Side-chain swaps in a minibinder against a Paenibacillus hydrolase

The target was a HAD-IIB family hydrolase from Paenibacillus.

Target sequence: MNILYISDLDGTLLNEQMRLSEETIRTVNAWIGAGGSFSVATARAWDSAGRVLERLDLRLPVVLMNGVFVYDPVKREYLVSNLLDNETARDVIEGEERLGLRPFVYTVNERQQFKIYYKGIFNASEREYVTNRLKTGDERFRLVEKLDIPPDERVMEINVMGTEQELAATRELFGARLDLTCHFGPDIYAPGYCWLEINHARATKRDGVAQLKRLLQPDRIVCFGDNLNDLPMFEIADEKYAMGNAHPLLKEKATGVLATNAEHGVARYLQTIIPPAPRDKSCGTA

Starting binder sequence: MTVLEIFDARKDELKDAEAIVEFLKEYRDELRALSPEERFEFRAKVFGNADVDTEDLYYILKYQVG

Structure prediction before any mutation:
Amino acid sequence: MNILYISDLDGTLLNEQMRLSEETIRTVNAWIGAGGSFSVATARAWDSAGRVLERLDLRLPVVLMNGVFVYDPVKREYLVSNLLDNETARDVIEGEERLGLRPFVYTVNERQQFKIYYKGIFNASEREYVTNRLKTGDERFRLVEKLDIPPDERVMEINVMGTEQELAATRELFGARLDLTCHFGPDIYAPGYCWLEINHARATKRDGVAQLKRLLQPDRIVCFGDNLNDLPMFEIADEKYAMGNAHPLLKEKATGVLATNAEHGVARYLQTIIPPAPRDKSCGTA
Amino acid sequence: MTVLEIFDARKDELKDAEAIVEFLKEYRDELRALSPEERFEFRAKVFGNADVDTEDLYYILKYQVG
């Protein structure tokens, strides 16, 4: 039986300091070294995910940016990129501008260089977001008068920030599109404001894991998560474990609840199961 | 006396992720009681003071205080 184990990073595989503990490194690397299948599905891009994962001997493709990318860390290549085509991106940008909104447009070029185009700061949510990112040296932001995306760049996300009332028409207009995924939620740092994030329809953890399933053909998928953005991954997995620190709604949907991320819950789970048998035939060296 | 003033008084020791996590746990109730403007000011102090990767620090703040 070939079982694919997939873990979220933040709040799950990473400890409270957003690092892999030594116990997690030893356990996951021993699991991989014994022929176990282990991968990651994260909201992080590779620059950030790769840094925190550098001590793991990952052999399998990873799901990045909640399913925007599927990346092979061994070959160092992007196997899948769920980017908006130019016509779709233009429809969303122009539609939001006609509704009086001021989108932030997230792009990537063929060299994996990212940019965030925006027209200014017009509310508290935008101010908090832009000000904090600029103070910490985020070089992706590009203040523009017009949201004209260069032809050598592709749009991966279009984000607007406003009150729920301000965003309602946009949610209705684009929420029905089969070629898009819309994520809507409150801004915890600017109460009264919400974010509406629009991505390619397949840019979800569910679809990212489905692509891994197609590529790897496992008999079962077992996943680990902590928050509501893991619900799509829980939907596709055969077994799904919530961390002890997980959101109550995620725990409600879980097969079981593990120790917390601070207690190395994923590693402790792996330690309780029988190591995988080699999948290859014996070479006759026994 | 405020949690913002306490942070300022201790800023030289609040540089790495371990120290920041301990501070956030110690003052969690006070931090969750801050007004939106005070929360914004606190985040600005943390991001301006810490020697921690910005995305890591974002998640630390999110998971410890909301």
């Amino acid at each position: 039986m070939n079982i694919l184990y997939i873990s979220d990073l933040d709040g799950t595989l990473l400890n409270e300091q957003m690092r892999l503990s030594e116990e997690t490194i030893r356990t996951v690397n021993a699991w991989i070294g014994a022929g176990g299948s282990f991968s990651v599905a994260t909201a992080r891009a590779w620059d950030s995910a790769g840094r925190v994962l550098e001590r793991l001997d990952l052999r399998l493709p990873v799901v990045l940016m909640n399913g925007v990318f599927v990346y092979d860390p061994v070959k160092r290549e992007y196997l899948v990129s769920n980017l908006l085509d130019n016509e779709t991106a233009r429809d969303v940008i122009e539609g939001e501008e006609r509704l009086g909104l001021r989108p932030f447009v997230y792009t990537v070029n063929e060299r994996q260089q990212f940019k965030i185009y925006y027209k200014g700061i017009f509310n508290a949510s935008e101010r908090e977001y832009v000000t904090n990112r600029l103070k910490t040296g985020d070089e992706r932001f590009r203040l523009v008068e017009k949201l004209d995306i260069p032809p050598d760049e592709r749009v991966m996300e279009i984000n607007v920030m406003g009150t729920e009332q301000e965003l309602a028409a946009t949610r209705e207009l684009f929420g029905a599109r089969l070629d898009l995924t819309c994520h809507f939620g409150p801004d915890i740092y600017a109460p009264g404001y919400c974010w509406l994030e629009i991505n390619h329809a397949r840019a979800t953890k569910r679809d990212g894991v489905a692509q891994l399933k197609r590529l790897l053909q496992p008999d079962r998928i077992v996943c680990f998560g902590d928050n509501l953005n893991d619900l799509p991954m829980f939907e596709i997995a055969d077994e799904k474990y919530a961390m002890g620190n997980a959101h109550p709604l995620l725990k409600e949907k879980a097969t079981g609840v593990l120790a917390t991320n601070a207690e190395h819950g994923v590693a402790r789970y792996l330690q309780t199961i029988i190591p995988p048998a080699p999948r290859d035939k014996s070479c006759g060296t026994a | 006396m405020t949690v913002l003033e306490i942070f300022d008084a201790r800023k030289d020791e609040l540089k790495d992720a371990e120290a920041i996590v301990e501070f956030l746990k110690e003052y969690r109730d006070e931090l969750r009681a801050l007004s939106p403007e005070e929360r914004f000011e606190f985040r600005a102090k943390v991001f301006g003071n810490a020697d921690v990767d910005t995305e890591d620090l974002y998640y630390i703040l999110k998971y410890q205080v909301g």

Each variant's structure and change in binding were computed, not measured.

Variant 1. In terms of predicted binding, F47Y was a step backward from the parent, the best design so far. In the binder's third helix, Phe47 had packed against the target's Thr136. Tyrosine adds only a hydroxyl, which may have been hard to accommodate, but the variant had no reliable pose to confirm this.

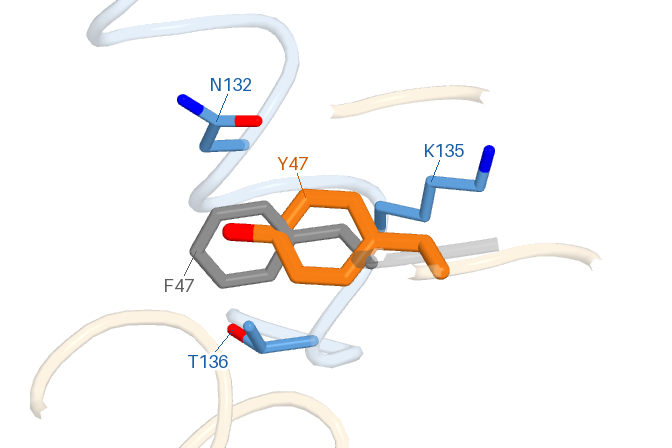
F47Y near the target's Asn132, Lys135 and Thr136, with the old side chain gray, the new one orange and target residues blue. Throughout, dashed lines are the polar contacts of just the one model drawn; the text goes by what most predictions agree on, which may be fewer bonds.

Variant 2. Against the target, F40Y made for a worse predicted binder. Phe40, in the same helix, had rested on the target's Glu128 and Thr131. The variant could not be placed with confidence, leaving the hydroxyl's cost unexplained.

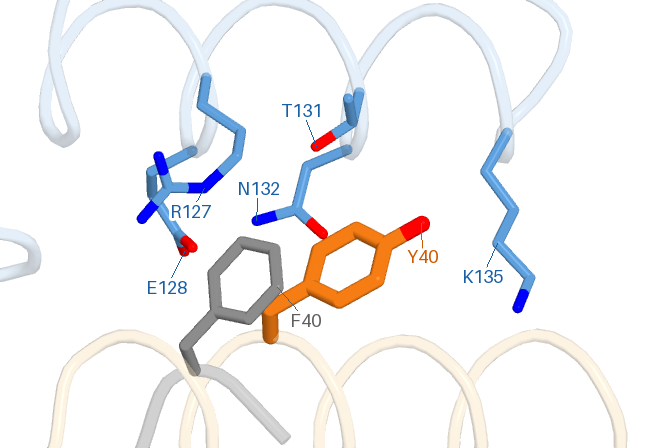
F40Y beside the target's Arg127, Glu128 and Thr131.

Variant 3. Of the parent and the R39I/R43Y variant, the parent was predicted to bind better. In the third helix, binder Arg39 had made no consistent contact, while Arg43 had formed a salt bridge with the target's Glu128 and packed on its Tyr189. No dependable pose emerged, and neither swap could be blamed alone.

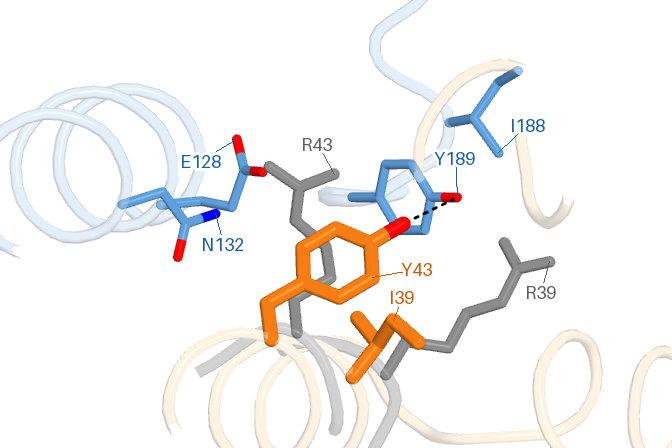
R39I and R43Y with the target's Glu128, Ile188 and Tyr189.

Variant 4. L61S was a large step backward in predicted binding. Leu61, in the binder's fourth helix, had only grazed the target's Tyr189, and the variant's placement was uncertain. So faint a contact hardly explained the loss; perhaps leucine also supported the binder's own fold.

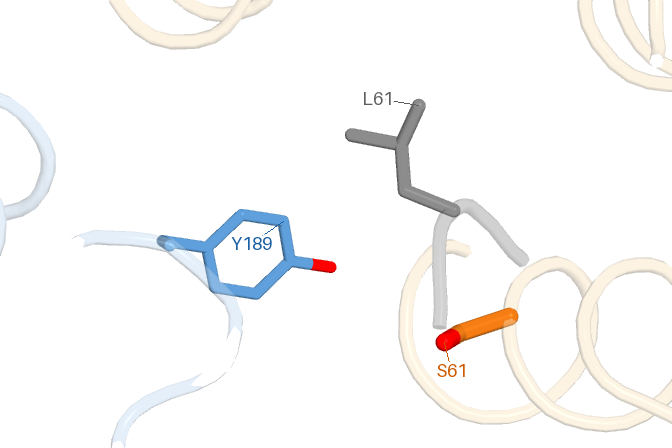
L61S, laid onto the parent's pose, near the target's Tyr189.

Variant 5. R43A made for a far better predicted binder and became the parent. Alanine gave up the salt bridge to the target's Glu128 but still touched its Tyr189. That tyrosine gained packing from binder Leu61 and a backbone hydrogen bond with binder Lys62, while binder Glu55 left the target's Arg44. Removing the long arginine may have let the binder settle around Tyr189, outweighing the lost charge pair.

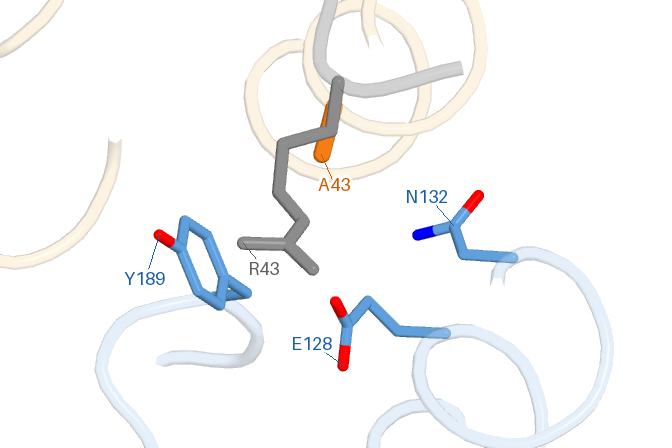
R43A with the target's Glu128, Asn132 and Tyr189.

Variant 6. Between the parent and T54I, the prediction favored the parent by far. In the binder's fourth helix, Thr54 had both packed on and hydrogen-bonded to the target's Thr136. Isoleucine, lacking a hydroxyl, kept only the packing. In this parent, the lost bond apparently mattered more than new contacts from binder Arg39 to the target's Ile188 backbone and from binder Phe40 to its Thr131.

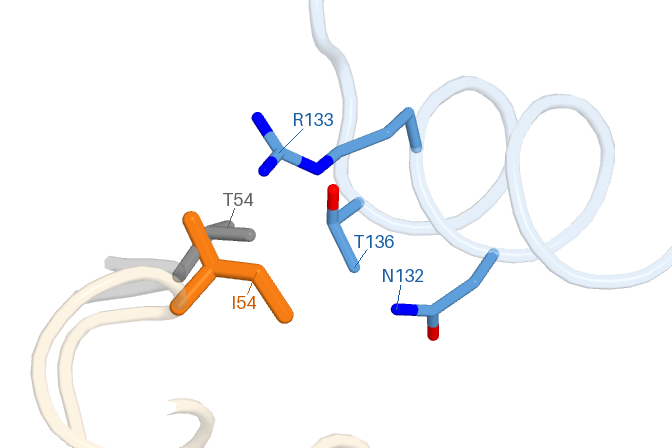
T54I beside the target's Asn132, Arg133 and Thr136.

Variant 7. For predicted binding, R39E with I60V was a major setback. Binder Arg39 had brushed the target's Ile188, Tyr189 and Pro191, while Ile60, in the fourth helix, had packed on its Gln17 and Met18. Either the charge reversal or the shorter valine could have hurt, and no trustworthy pose was found.

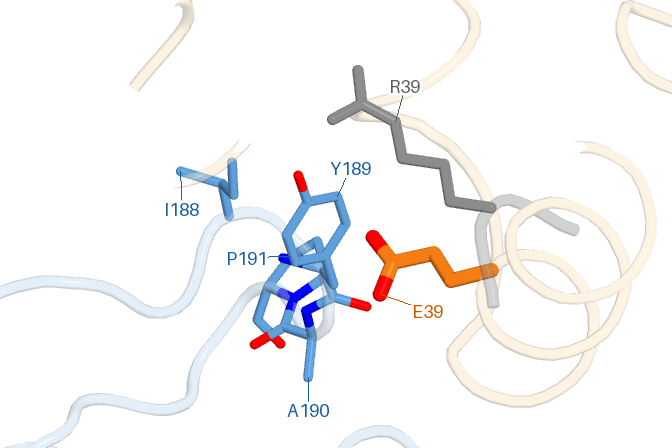
R39E near the target's Ile188, Tyr189 and Pro191.

Variant 8. I60T with L61Q made for a much worse predicted binder. Binder Ile60 had lain against the target's Gln17 and Met18, and Leu61 against its Tyr189. Making both polar probably weakened this hydrophobic packing, although the variant's position remained unresolved.

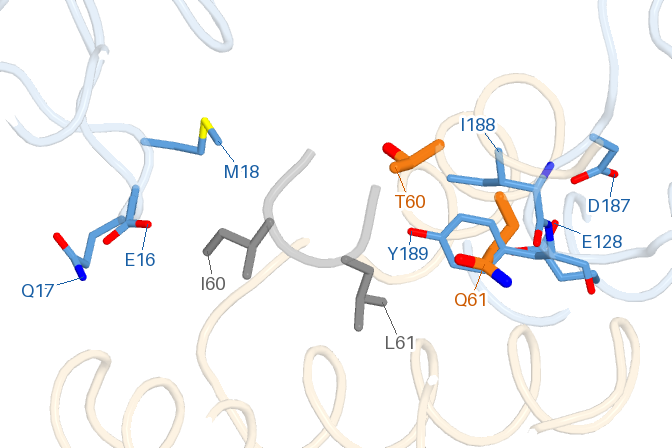
I60T and L61Q, laid onto the parent's pose, with the target's Gln17, Met18 and Tyr189.

Variant 9. Of the parent and P36A/Y59G, the parent was the better predicted binder. In the third helix, alanine preserved proline's contact with the target's Pro191. In the fourth, Tyr59 had covered the target's Asp10, Met18 and Arg44, whereas glycine scarcely reached Met18. Binder Tyr63 replaced Ile60 on that methionine, and binder Glu55 traded a hydrogen bond with the target's Ser48 for a salt bridge with its Arg133. Lost packing and glycine's poor helix propensity were plausible, unseparated causes.

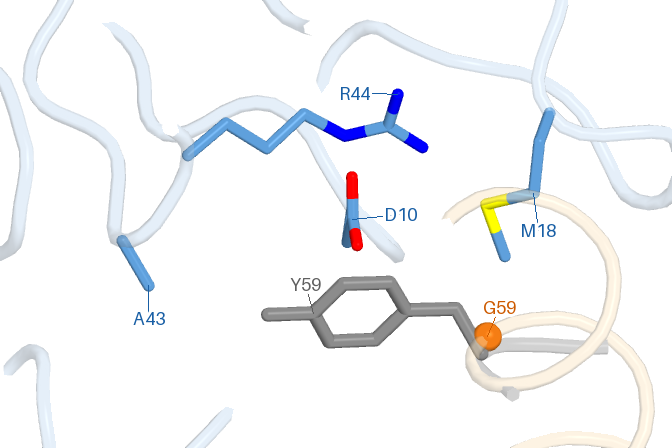
Y59G with the target's Asp10, Met18 and Arg44.

Variant 10. In predicted binding, A44R with Y59R fell far behind the parent. Binder Ala44, in the third helix, had lacked any lasting contact, while Tyr59 had packed on the target's Asp10, Met18 and Arg44. Crowding or repulsion from that target arginine was possible, but no reliable pose was available to check.

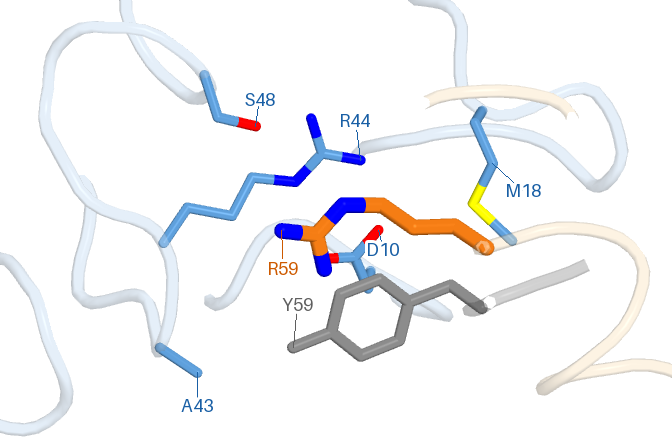
Y59R near the target's Asp10, Met18 and Arg44.

Variant 11. Together, E18D, T54I and Y59Q made for a better predicted binder and were carried forward. In the binder's second helix, Asp18 kept the salt bridge to the target's Arg19 but lost the packing on its Gln17. Binder Ile54 dropped the hydrogen bond to the target's Thr136 while packing on both Thr136 and Arg133. Binder Gln59 retained the target's Asp10 and Met18 but released its Arg44. Binder Glu55 again swapped its Ser48 hydrogen bond for a salt bridge to the target's Arg133, and binder Tyr63 reached Met18. Since T54I alone had been costly, its effect seemed to depend on the accompanying swaps.

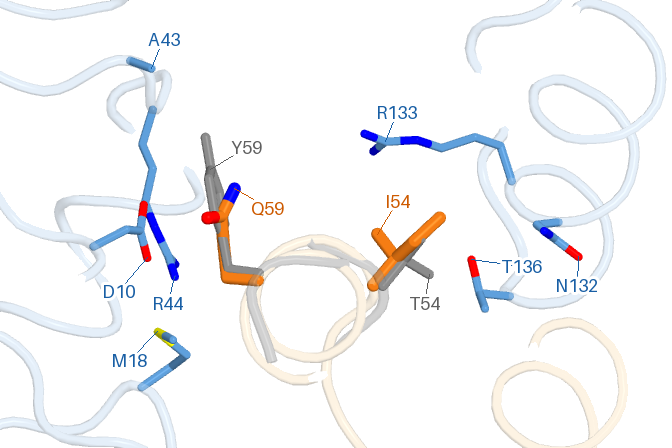
Y59Q and T54I with the target's Asp10, Met18, Arg133 and Thr136.

Variant 12. Of the parent and A43N/A44S, the variant was predicted to bind better, and it became the parent. Binder Ala43 had by then lost consistent contact, and asparagine only skimmed the target's Glu128 and Tyr189. Binder Ala44 had grazed the target's Asn132 and Lys135, whereas serine hydrogen-bonded to Asn132. That bond, gained with little added bulk, may have helped, though the swaps were not tested separately.

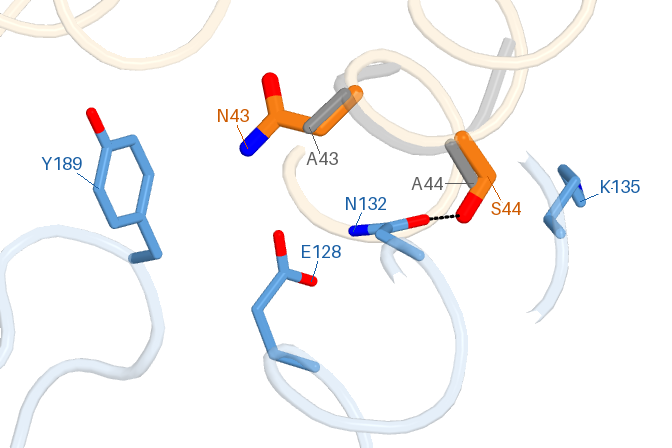
A43N and A44S with the target's Glu128, Asn132, Lys135 and Tyr189.

Variant 13. In terms of predicted binding, F40W with E55D was an improvement, and both were kept. Binder Phe40 had packed on the target's Arg127, Glu128 and Thr131. Tryptophan kept Glu128, reached Ala124, Ala190 and Tyr193, and hydrogen-bonded to the Pro191 backbone. Its broad ring and NH may have supplied a fit that tyrosine could not. Binder Asp55 kept glutamate's contacts with the target's Ser48 and Arg133, adding a hydrogen bond to Ser48. Elsewhere, binder Asp18 and Asn43 gained hydrogen bonds to the target's Gln17 and Ile188 backbone, respectively, while binder Glu37 lost a salt bridge to its Arg127. Neither swap could claim sole credit.

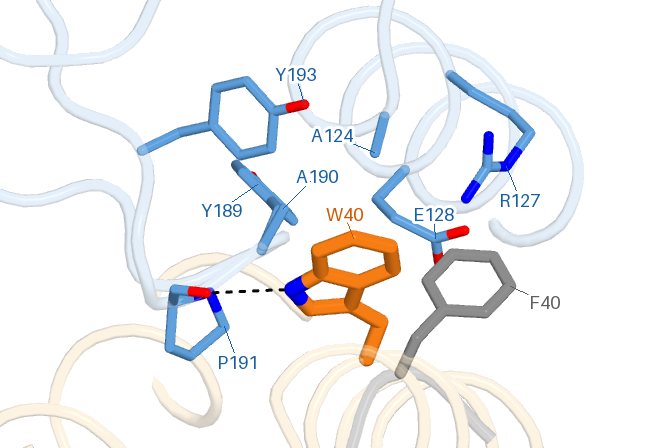
F40W among the target's Ala124, Glu128, Pro191 and Tyr193.

Variant 14. K25F with I60L made for a far worse predicted binder. Phenylalanine could not replace the salt bridge from Lys25, in the binder's second helix, to the target's Glu16. Leucine changed the branching of binder Ile60, which had packed on the target's Gln17 and Met18. Without a credible pose, either remained a possible cause.

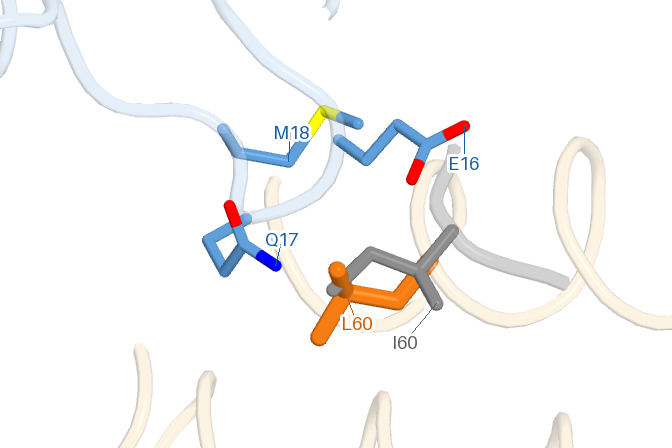
I60L beside the target's Glu16, Gln17 and Met18.

Variant 13 was the best overall, with a confidently modelled interface and far better predicted binding than the start. It carried E18D, F40W, R43N, A44S, T54I, E55D and Y59Q.

Final binder sequence: MTVLEIFDARKDELKDADAIVEFLKEYRDELRALSPEERWEFNSKVFGNADVDIDDLYQILKYQVG

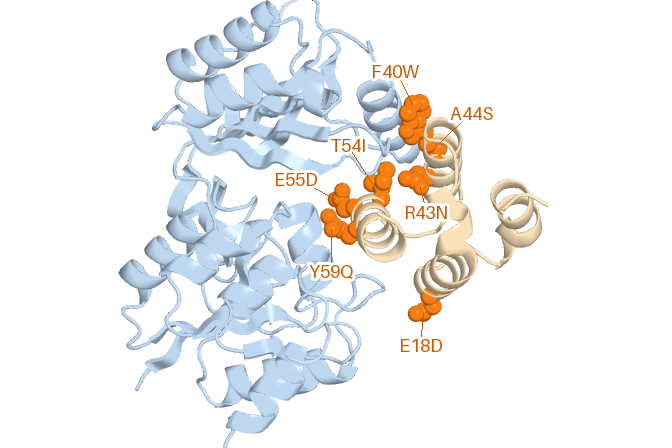
The final complex, with the target pale blue, the binder pale orange and side chains changed from the start as orange spheres.

The predictions favored hydrophobic packing around the target's Ile188 to Tyr193, supplied by binder Trp40, Phe47, Ile54 and Tyr58, with compact polar residues at binder positions 43 and 44. Along the target's Asp10 to Met18, they favored binder Gln59 and Ile60, while the unchanged Tyr63 hydrogen-bonded to its Asp226 and Asp10 backbone. Complementary charges completed the modelled interface: binder Asp18, Asp53, Asp55 and Asp56 paired with the target's Arg19, Arg51, Arg133 and Arg44, respectively, and binder Lys25 with its Glu16.

The predictions disfavored tyrosine at binder positions 40 and 47, arginine at 43, serine at 61, and Ile54 introduced alone. Every variant that replaced Ile60, put glycine or arginine at 59, or altered Arg39, Lys25 or Pro36 also fared worse, though always alongside another swap.